Designing a minibinder against a Bacillota acyl-CoA hydrolase

A tyrosine sits midway along one of this acyl-CoA hydrolase's strands, in a site that also takes in a helix and nearby loops. The starting design, a 68-residue minibinder, lays its first strand alongside the target's strand and its helix across the neighboring surface. All structures and binding effects here are computed predictions, not experimental findings.

Target sequence: MTFRKPSKNYETKMRIRMSSKDVFYGGGVVNGSRSIRLMGDVAERLMIMTEGNEGKCIEYEMIRLYNPIFAGDYLEMVGRIIGEDGSKKKIQCRTFKIATNPKIENQPSAIDVLEEPILCTEFIGTYDSVQ

Starting binder: MVEFDISRVKFLGDAMIAEKYKDGEKVTIKVFRDSSGKLRVKVNGEERELEDRAFDFLLNLAKDHLFR

Predicted starting complex, target first:
């Protein structure tokens, strides 16, 4: 595959709050694969915008988990097309924590809005509109 | 900061093949579905038990891609 720079800057994002239903292990920790799935939804939106269908991820050239995600975290997933090769798009997606539960005993609904978003997860994947 | 870093994942038939580097050496992890539909894991060709947290992540990733 030989990816060229896209002719236009395609970017999209999604915001979501992690609920207790997103916890896979107990202790409040969300499995990192959940954020990969959510970033996949962002990548599929980019595919719809450019190819007319959600496509399918055929490979990742990088997946990184930098920081844990907990129930009560507010996340922003940002995706952008960084390369094109016919029916294939190389897409970078990143998940940021933009607000979180401070875990203060007796204040379970407290929320800290972060001055600087925390990068939690990232991938670079190839999506193909032709299965 | 503790990272989980995968340098490549490919989906081939009923298998997911992930590559990572540990101390400069490539580790190949294959997640595949056996004839009964159960997911299994091989590390550098050797079958491994499904108890490591890193395998939990890869198992979930494989389920999301191989069964959709």
């Amino acid at each position: 595959m030989t990816f060229r720079k896209p002719s236009k800057n395609y970017e999209t994002k999604m915001r979501i709050r992690m609920s207790s239903k997103d916890v896979f292990y107990g202790g409040g920790v969300v499995n990192g694969s959940r954020s990969i799935r959510l970033m996949g939804d962002v990548a599929e939106r980019l595919m719809i915008m450019t190819e007319g269908n959600e496509g399918k991820c055929i490979e990742y050239e990088m997946i990184r988990l930098y920081n844990p995600i907990f129930a009560g975290d507010y996340l922003e997933m940002v995706g952008r097309i960084i390369g094109e090769d016919g029916s294939k798009k190389k897409i970078q997606c990143r998940t940021f924590k933009i607000a979180t539960n401070p875990k203060i005993e007796n204040q379970p609904s407290a929320i800290d809005v972060l001055e600087e978003p925390i990068l939690c997860t990232e991938f670079i994947g190839t999506y193909d509109s032709v299965q | 900061m503790v990272e989980f870093d995968i340098s490549r994942v490919k989906f081939l038939g009923d298998a997911m093949i992930a590559e990572k580097y540990k101390d400069g050496e490539k580790v190949t992890i294959k997640v595949f579905r056996d004839s009964s539909g159960k997911l299994r894991v091989k590390v550098n060709g050797e079958e491994r038990e499904l108890e490591d947290r890193a395998f939990d992540f890869l198992l979930n990733l494989a389920k999301d891609h191989l069964f959709r």

Each step is compared with the current lead, the best design so far. Mutations are always in the binder.

Step 1. When N60G is introduced into the starting design, predicted binding improves. Binder Asn60, on the helix, hydrogen-bonds to target Ser33, which glycine only grazes. Meanwhile, binder Leu61 gains packing against target Ile36. That hydrophobic contact may outweigh the lost bond, though the explanation is tentative. N60G is carried forward.

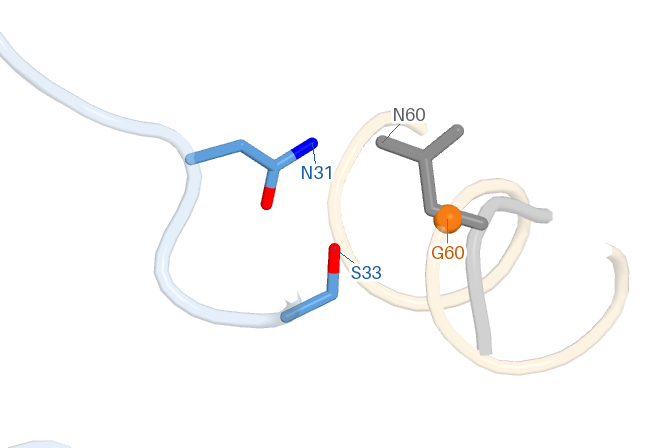
N60G near target Asn31 and Ser33, with the old side chain gray, the new one orange and target residues blue. In every panel, a dashed line is a polar contact in that particular model; a bond that most other predictions lack is treated as absent in the text.

Step 2. Let's talk about E3M, which is predicted to help binding. This strand position keeps its backbone hydrogen bond to target Leu65, and methionine adds packing against the target loop of Tyr66, Asn67 and Pro68. A flexible, nonpolar chain probably suits that surface better than charged glutamate. E3M joins the lead.

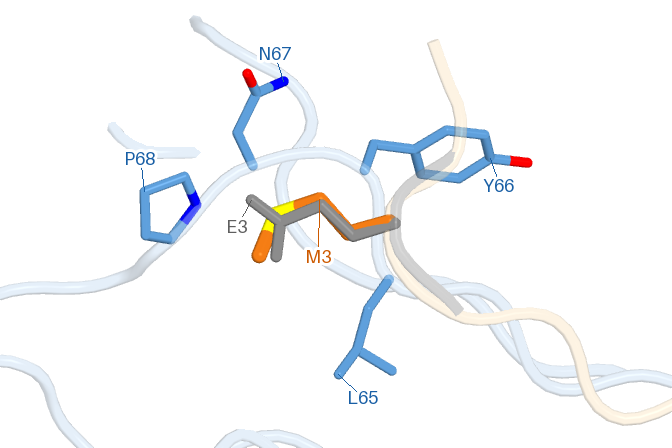
E3M beside target Leu65, Tyr66, Asn67 and Pro68.

Step 3. For G60Q, the prediction is essentially no effect. Glutamine packs against target Ser33, while binder Asp56 loses its backbone hydrogen bond to target Asn31. There is evidently room here, so small size alone cannot explain glycine's earlier gain. Gly60 stays.

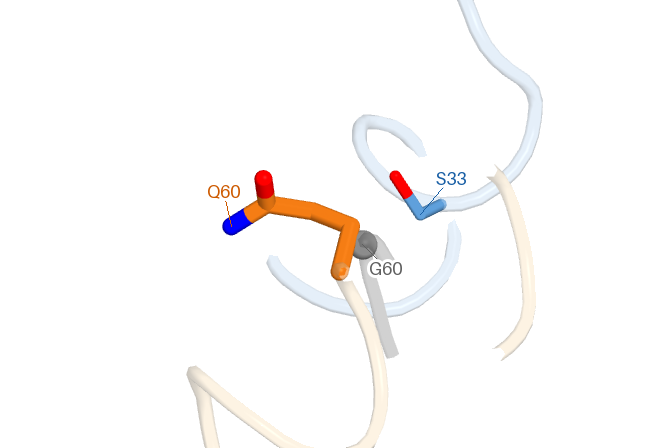
G60Q next to target Ser33.

Step 4. With the current lead as the baseline, L61W sharply lowers predicted affinity. Leucine on the binder helix rests against target Ile36, whereas the tryptophan variant has no reliable bound arrangement. The double ring is plausibly too bulky, and Leu61 stays.

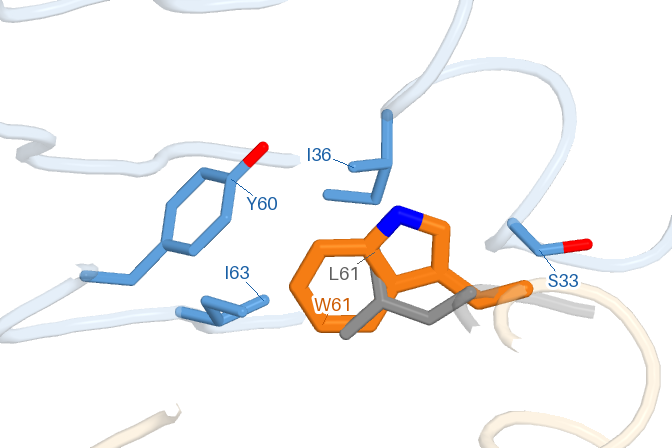
L61W among target Ser33, Ile36, Tyr60 and Ile63.

Step 5. After D56S, the binder is expected to bind as before. Like aspartate, serine at this helix position packs against target Phe24 and Tyr25, hydrogen-bonds to Tyr25 and makes a backbone hydrogen bond to Asn31. The charge appears unnecessary, but the lead keeps Asp56.

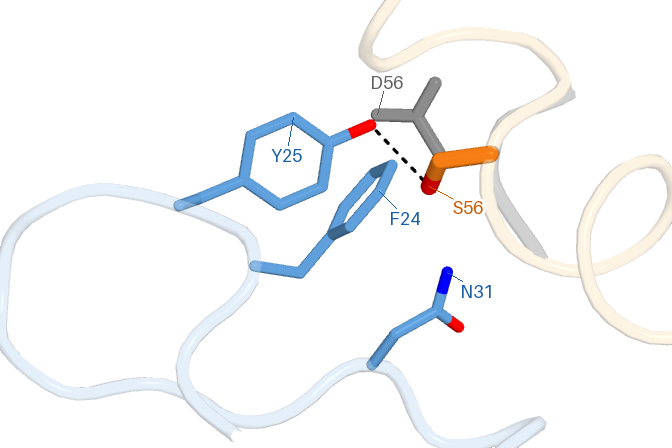
D56S with target Phe24, Tyr25 and Asn31.

Step 6. When R8K goes into the lead, predicted binding declines steeply. Arginine on the binder strand forms a salt bridge with target Glu59, while lysine only brushes target Tyr60 and Glu61. Binder Asp56 also loses its hydrogen bond to target Tyr25. Both side chains are positive, so arginine's reach and broad guanidinium group probably matter. Arg8 stays.

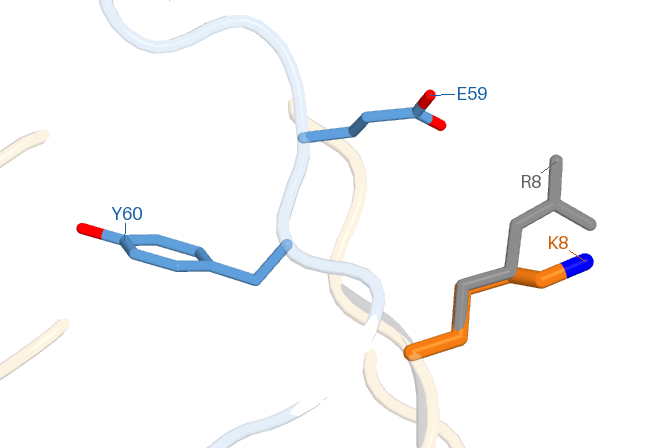
R8K near target Glu59 and Tyr60.

Step 7. Take M1R, A54L and G60N together: they leave predicted binding about the same. Binder residue 1 skims target Tyr66 either way, and helix residue 54 makes no lasting target contact. Asn60 regains its bond to target Ser33, while the binder's Leu61 loses target Ile36 and its Asp56 loses target Asn31. Undoing step 1 might be expected to hurt, but the three effects cannot be separated. None is kept.

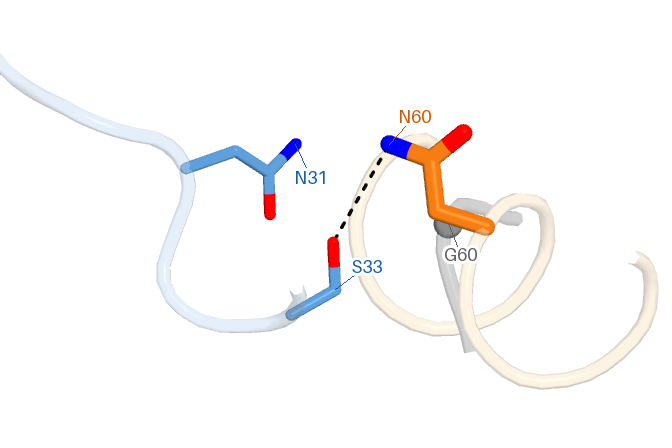
G60N near target Asn31 and Ser33.

Step 8. For F57Y, the prediction is strongly unfavorable. Binder Phe57 reaches from the helix to target Gly32, Ser33, Ile36, Ile63 and Leu65, and tyrosine keeps all but Ser33. Binder Leu61 picks up target Tyr60, and binder Asp56 loses its bond to target Asn31. The likely problem is fitting a polar hydroxyl into a snug, largely nonpolar pocket. Phe57 stays.

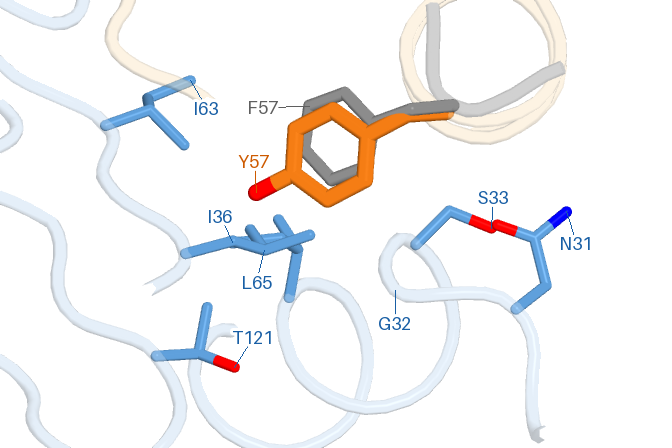
F57Y amid target Gly32, Ser33, Ile36, Ile63 and Leu65.

Step 9. Against the current lead, M3F keeps predicted affinity near baseline. Phenylalanine retains the backbone bond to target Leu65 and the packing on Tyr66 and Asn67, trading Pro68 for packing on Leu65. Either hydrophobic side chain seems to cover this patch adequately. Met3 stays.

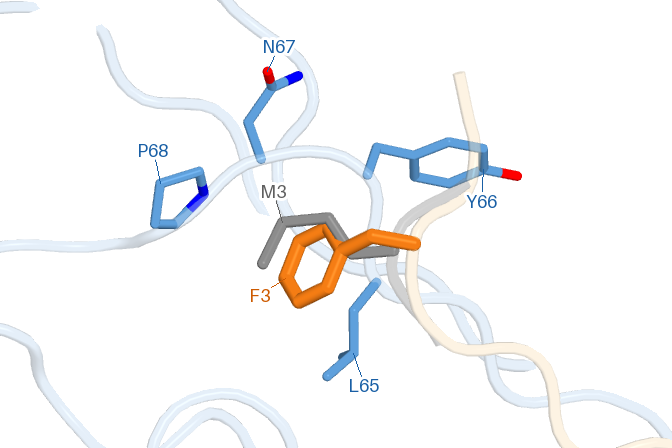
M3F beside target Leu65, Tyr66, Asn67 and Pro68.

Step 10. After V9N, the binder is predicted to bind far more loosely. Binder Val9 pairs its backbone with target Tyr60 and packs against it, but with asparagine no dependable pose emerges. Valine is nonpolar and favors strands, and asparagine probably falls short on both counts. Val9 stays.

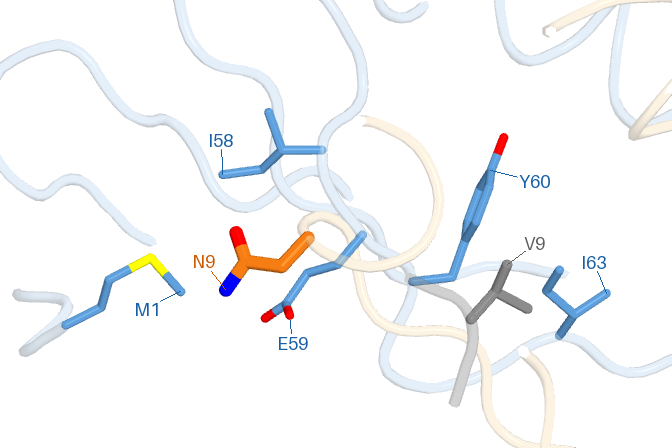
V9N laid onto the earlier design's pose, near target Ile58, Glu59, Tyr60 and Ile63.

Step 11. When D5H is introduced, predicted binding holds steady. Aspartate on the binder strand makes a salt bridge with target Arg64. Histidine substitutes a hydrogen bond and keeps the packing, suggesting that a polar partner is enough. Asp5 stays.

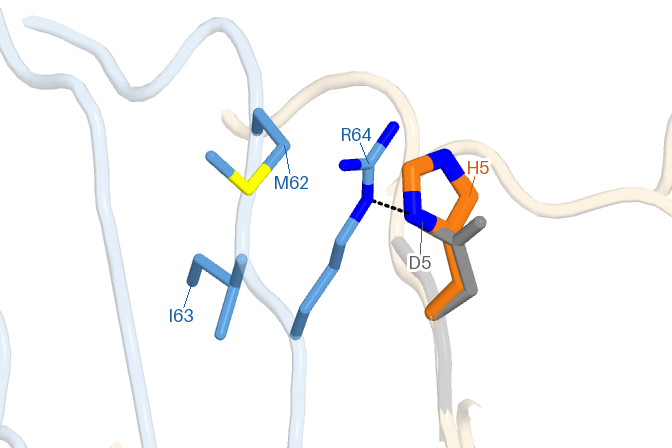
D5H with target Met62, Ile63 and Arg64.

Step 12. Now consider I6F, which hurts predicted binding. The backbone bond to target Ile63 survives, and both the new ring and binder Val9 gain packing on that residue. However, binder Val2 loses contact with target Arg64. The ring may disturb the strand's fit, though the contacts don't settle it. Ile6 stays.

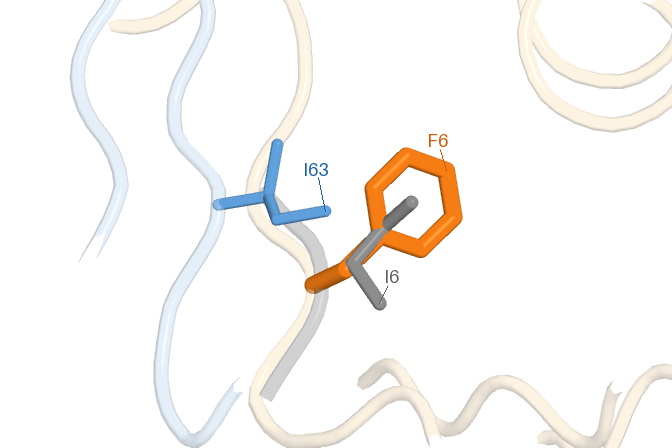
I6F against target Ile63.

Step 13. For K10R, G60Q and H65N combined, the prediction is little change. Binder residue 10 still only grazes target Ile58 and Glu59, and Gln60 packs on target Ser33. On the binder helix, Asn65 gives up histidine's hydrogen bond and packing with target Tyr60. Binder Asp56 loses target Tyr25 and Asn31, while binder Phe11 gains backbone pairing with target Ile58, which may compensate. The lead is unchanged.

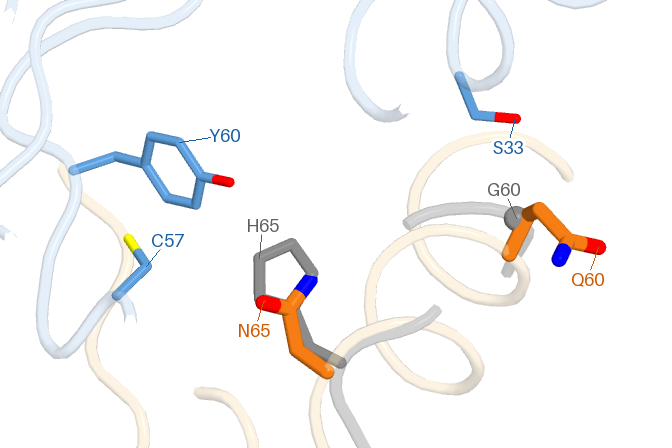
H65N and G60Q near target Ser33, Cys57 and Tyr60.

Step 14. Relative to the current lead, F11W greatly lowers predicted affinity. Phenylalanine on the binder strand packs against target Cys57, Ile58 and Tyr60. Tryptophan keeps the latter two but swaps the Cys57 packing for a hydrogen bond to its backbone. The larger ring presumably fits less well, and Phe11 stays.

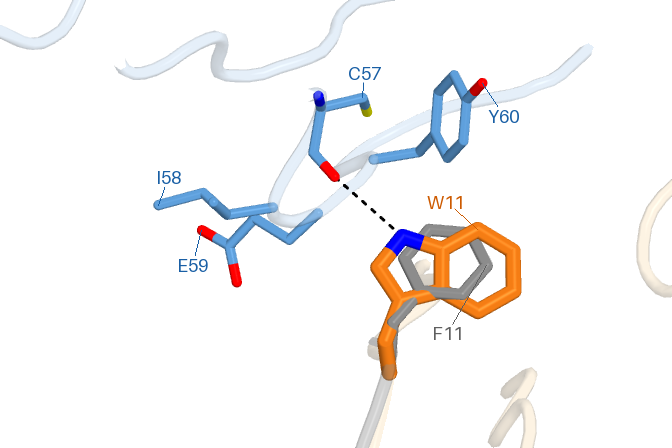
F11W with target Cys57, Ile58, Glu59 and Tyr60.

Step 15. After V2P, F4I and D64N, the binder is expected to bind tighter. In the binder's opening loop, Pro2 packs on target Arg64 and Tyr66 as valine does, and strand residue Ile4 preserves the backbone bond and packing with target Leu65. On the helix, Asn64 keeps contact with target Arg37 and adds a hydrogen bond to the Ser33 backbone. Binder Leu61 gains target Ile63 and binder His65 gains target Cys57, although binder Arg68 loses its salt bridge to target Glu44. The helix may sit more snugly, but no single mutation can take the credit. All three are carried forward.

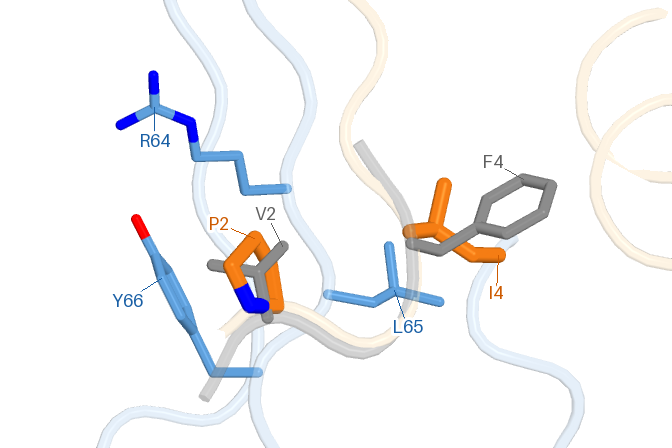
V2P and F4I beside target Arg64, Leu65 and Tyr66.

Step 16. When V9Y enters the lead, predicted binding drops sharply. Tyrosine keeps valine's contacts with target Tyr60 and adds Ile63, and binder Arg8 and Phe11 gain contacts nearby. Farther away, binder Met3 loses its backbone bond to target Leu65 and its packing on Asn67, and binder Pro2 leaves target Arg64. The bulky ring may pry that end of the strand loose. Val9 stays.

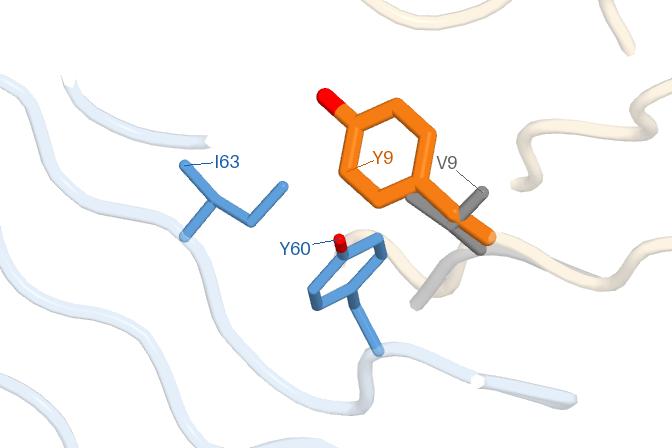
V9Y against target Tyr60 and Ile63.

The best design is the one from step 15, carrying V2P, E3M, F4I, N60G and D64N. It is predicted to bind far better than the start, with a confidently modelled interface.

Final binder: MPMIDISRVKFLGDAMIAEKYKDGEKVTIKVFRDSSGKLRVKVNGEERELEDRAFDFLLGLAKNHLFR

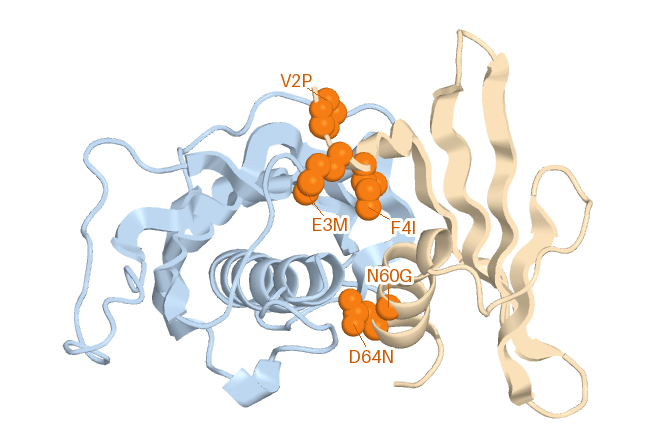
The final complex, with the target pale blue, the binder pale orange and side chains that differ from the start as orange spheres.

For this target, the predictions favor a binder strand whose residues 3, 4, 6 and 9 pair with the backbone of target Leu65, Ile63 and Tyr60. Along that strand, they favor methionine or phenylalanine at 3, isoleucine at 6, compact nonpolar valine at 9 and phenylalanine at 11. Arginine at 8 suits target Glu59, while aspartate or histidine at 5 serves target Arg64. On the binder helix, they favor Phe57 and Leu61 against target Ile36 and Ile63, with more latitude at 56 and 60. The changes to avoid are bulkier aromatics at 6, 9, 11 and 61, added polarity at 9 and 57, and lysine at 8.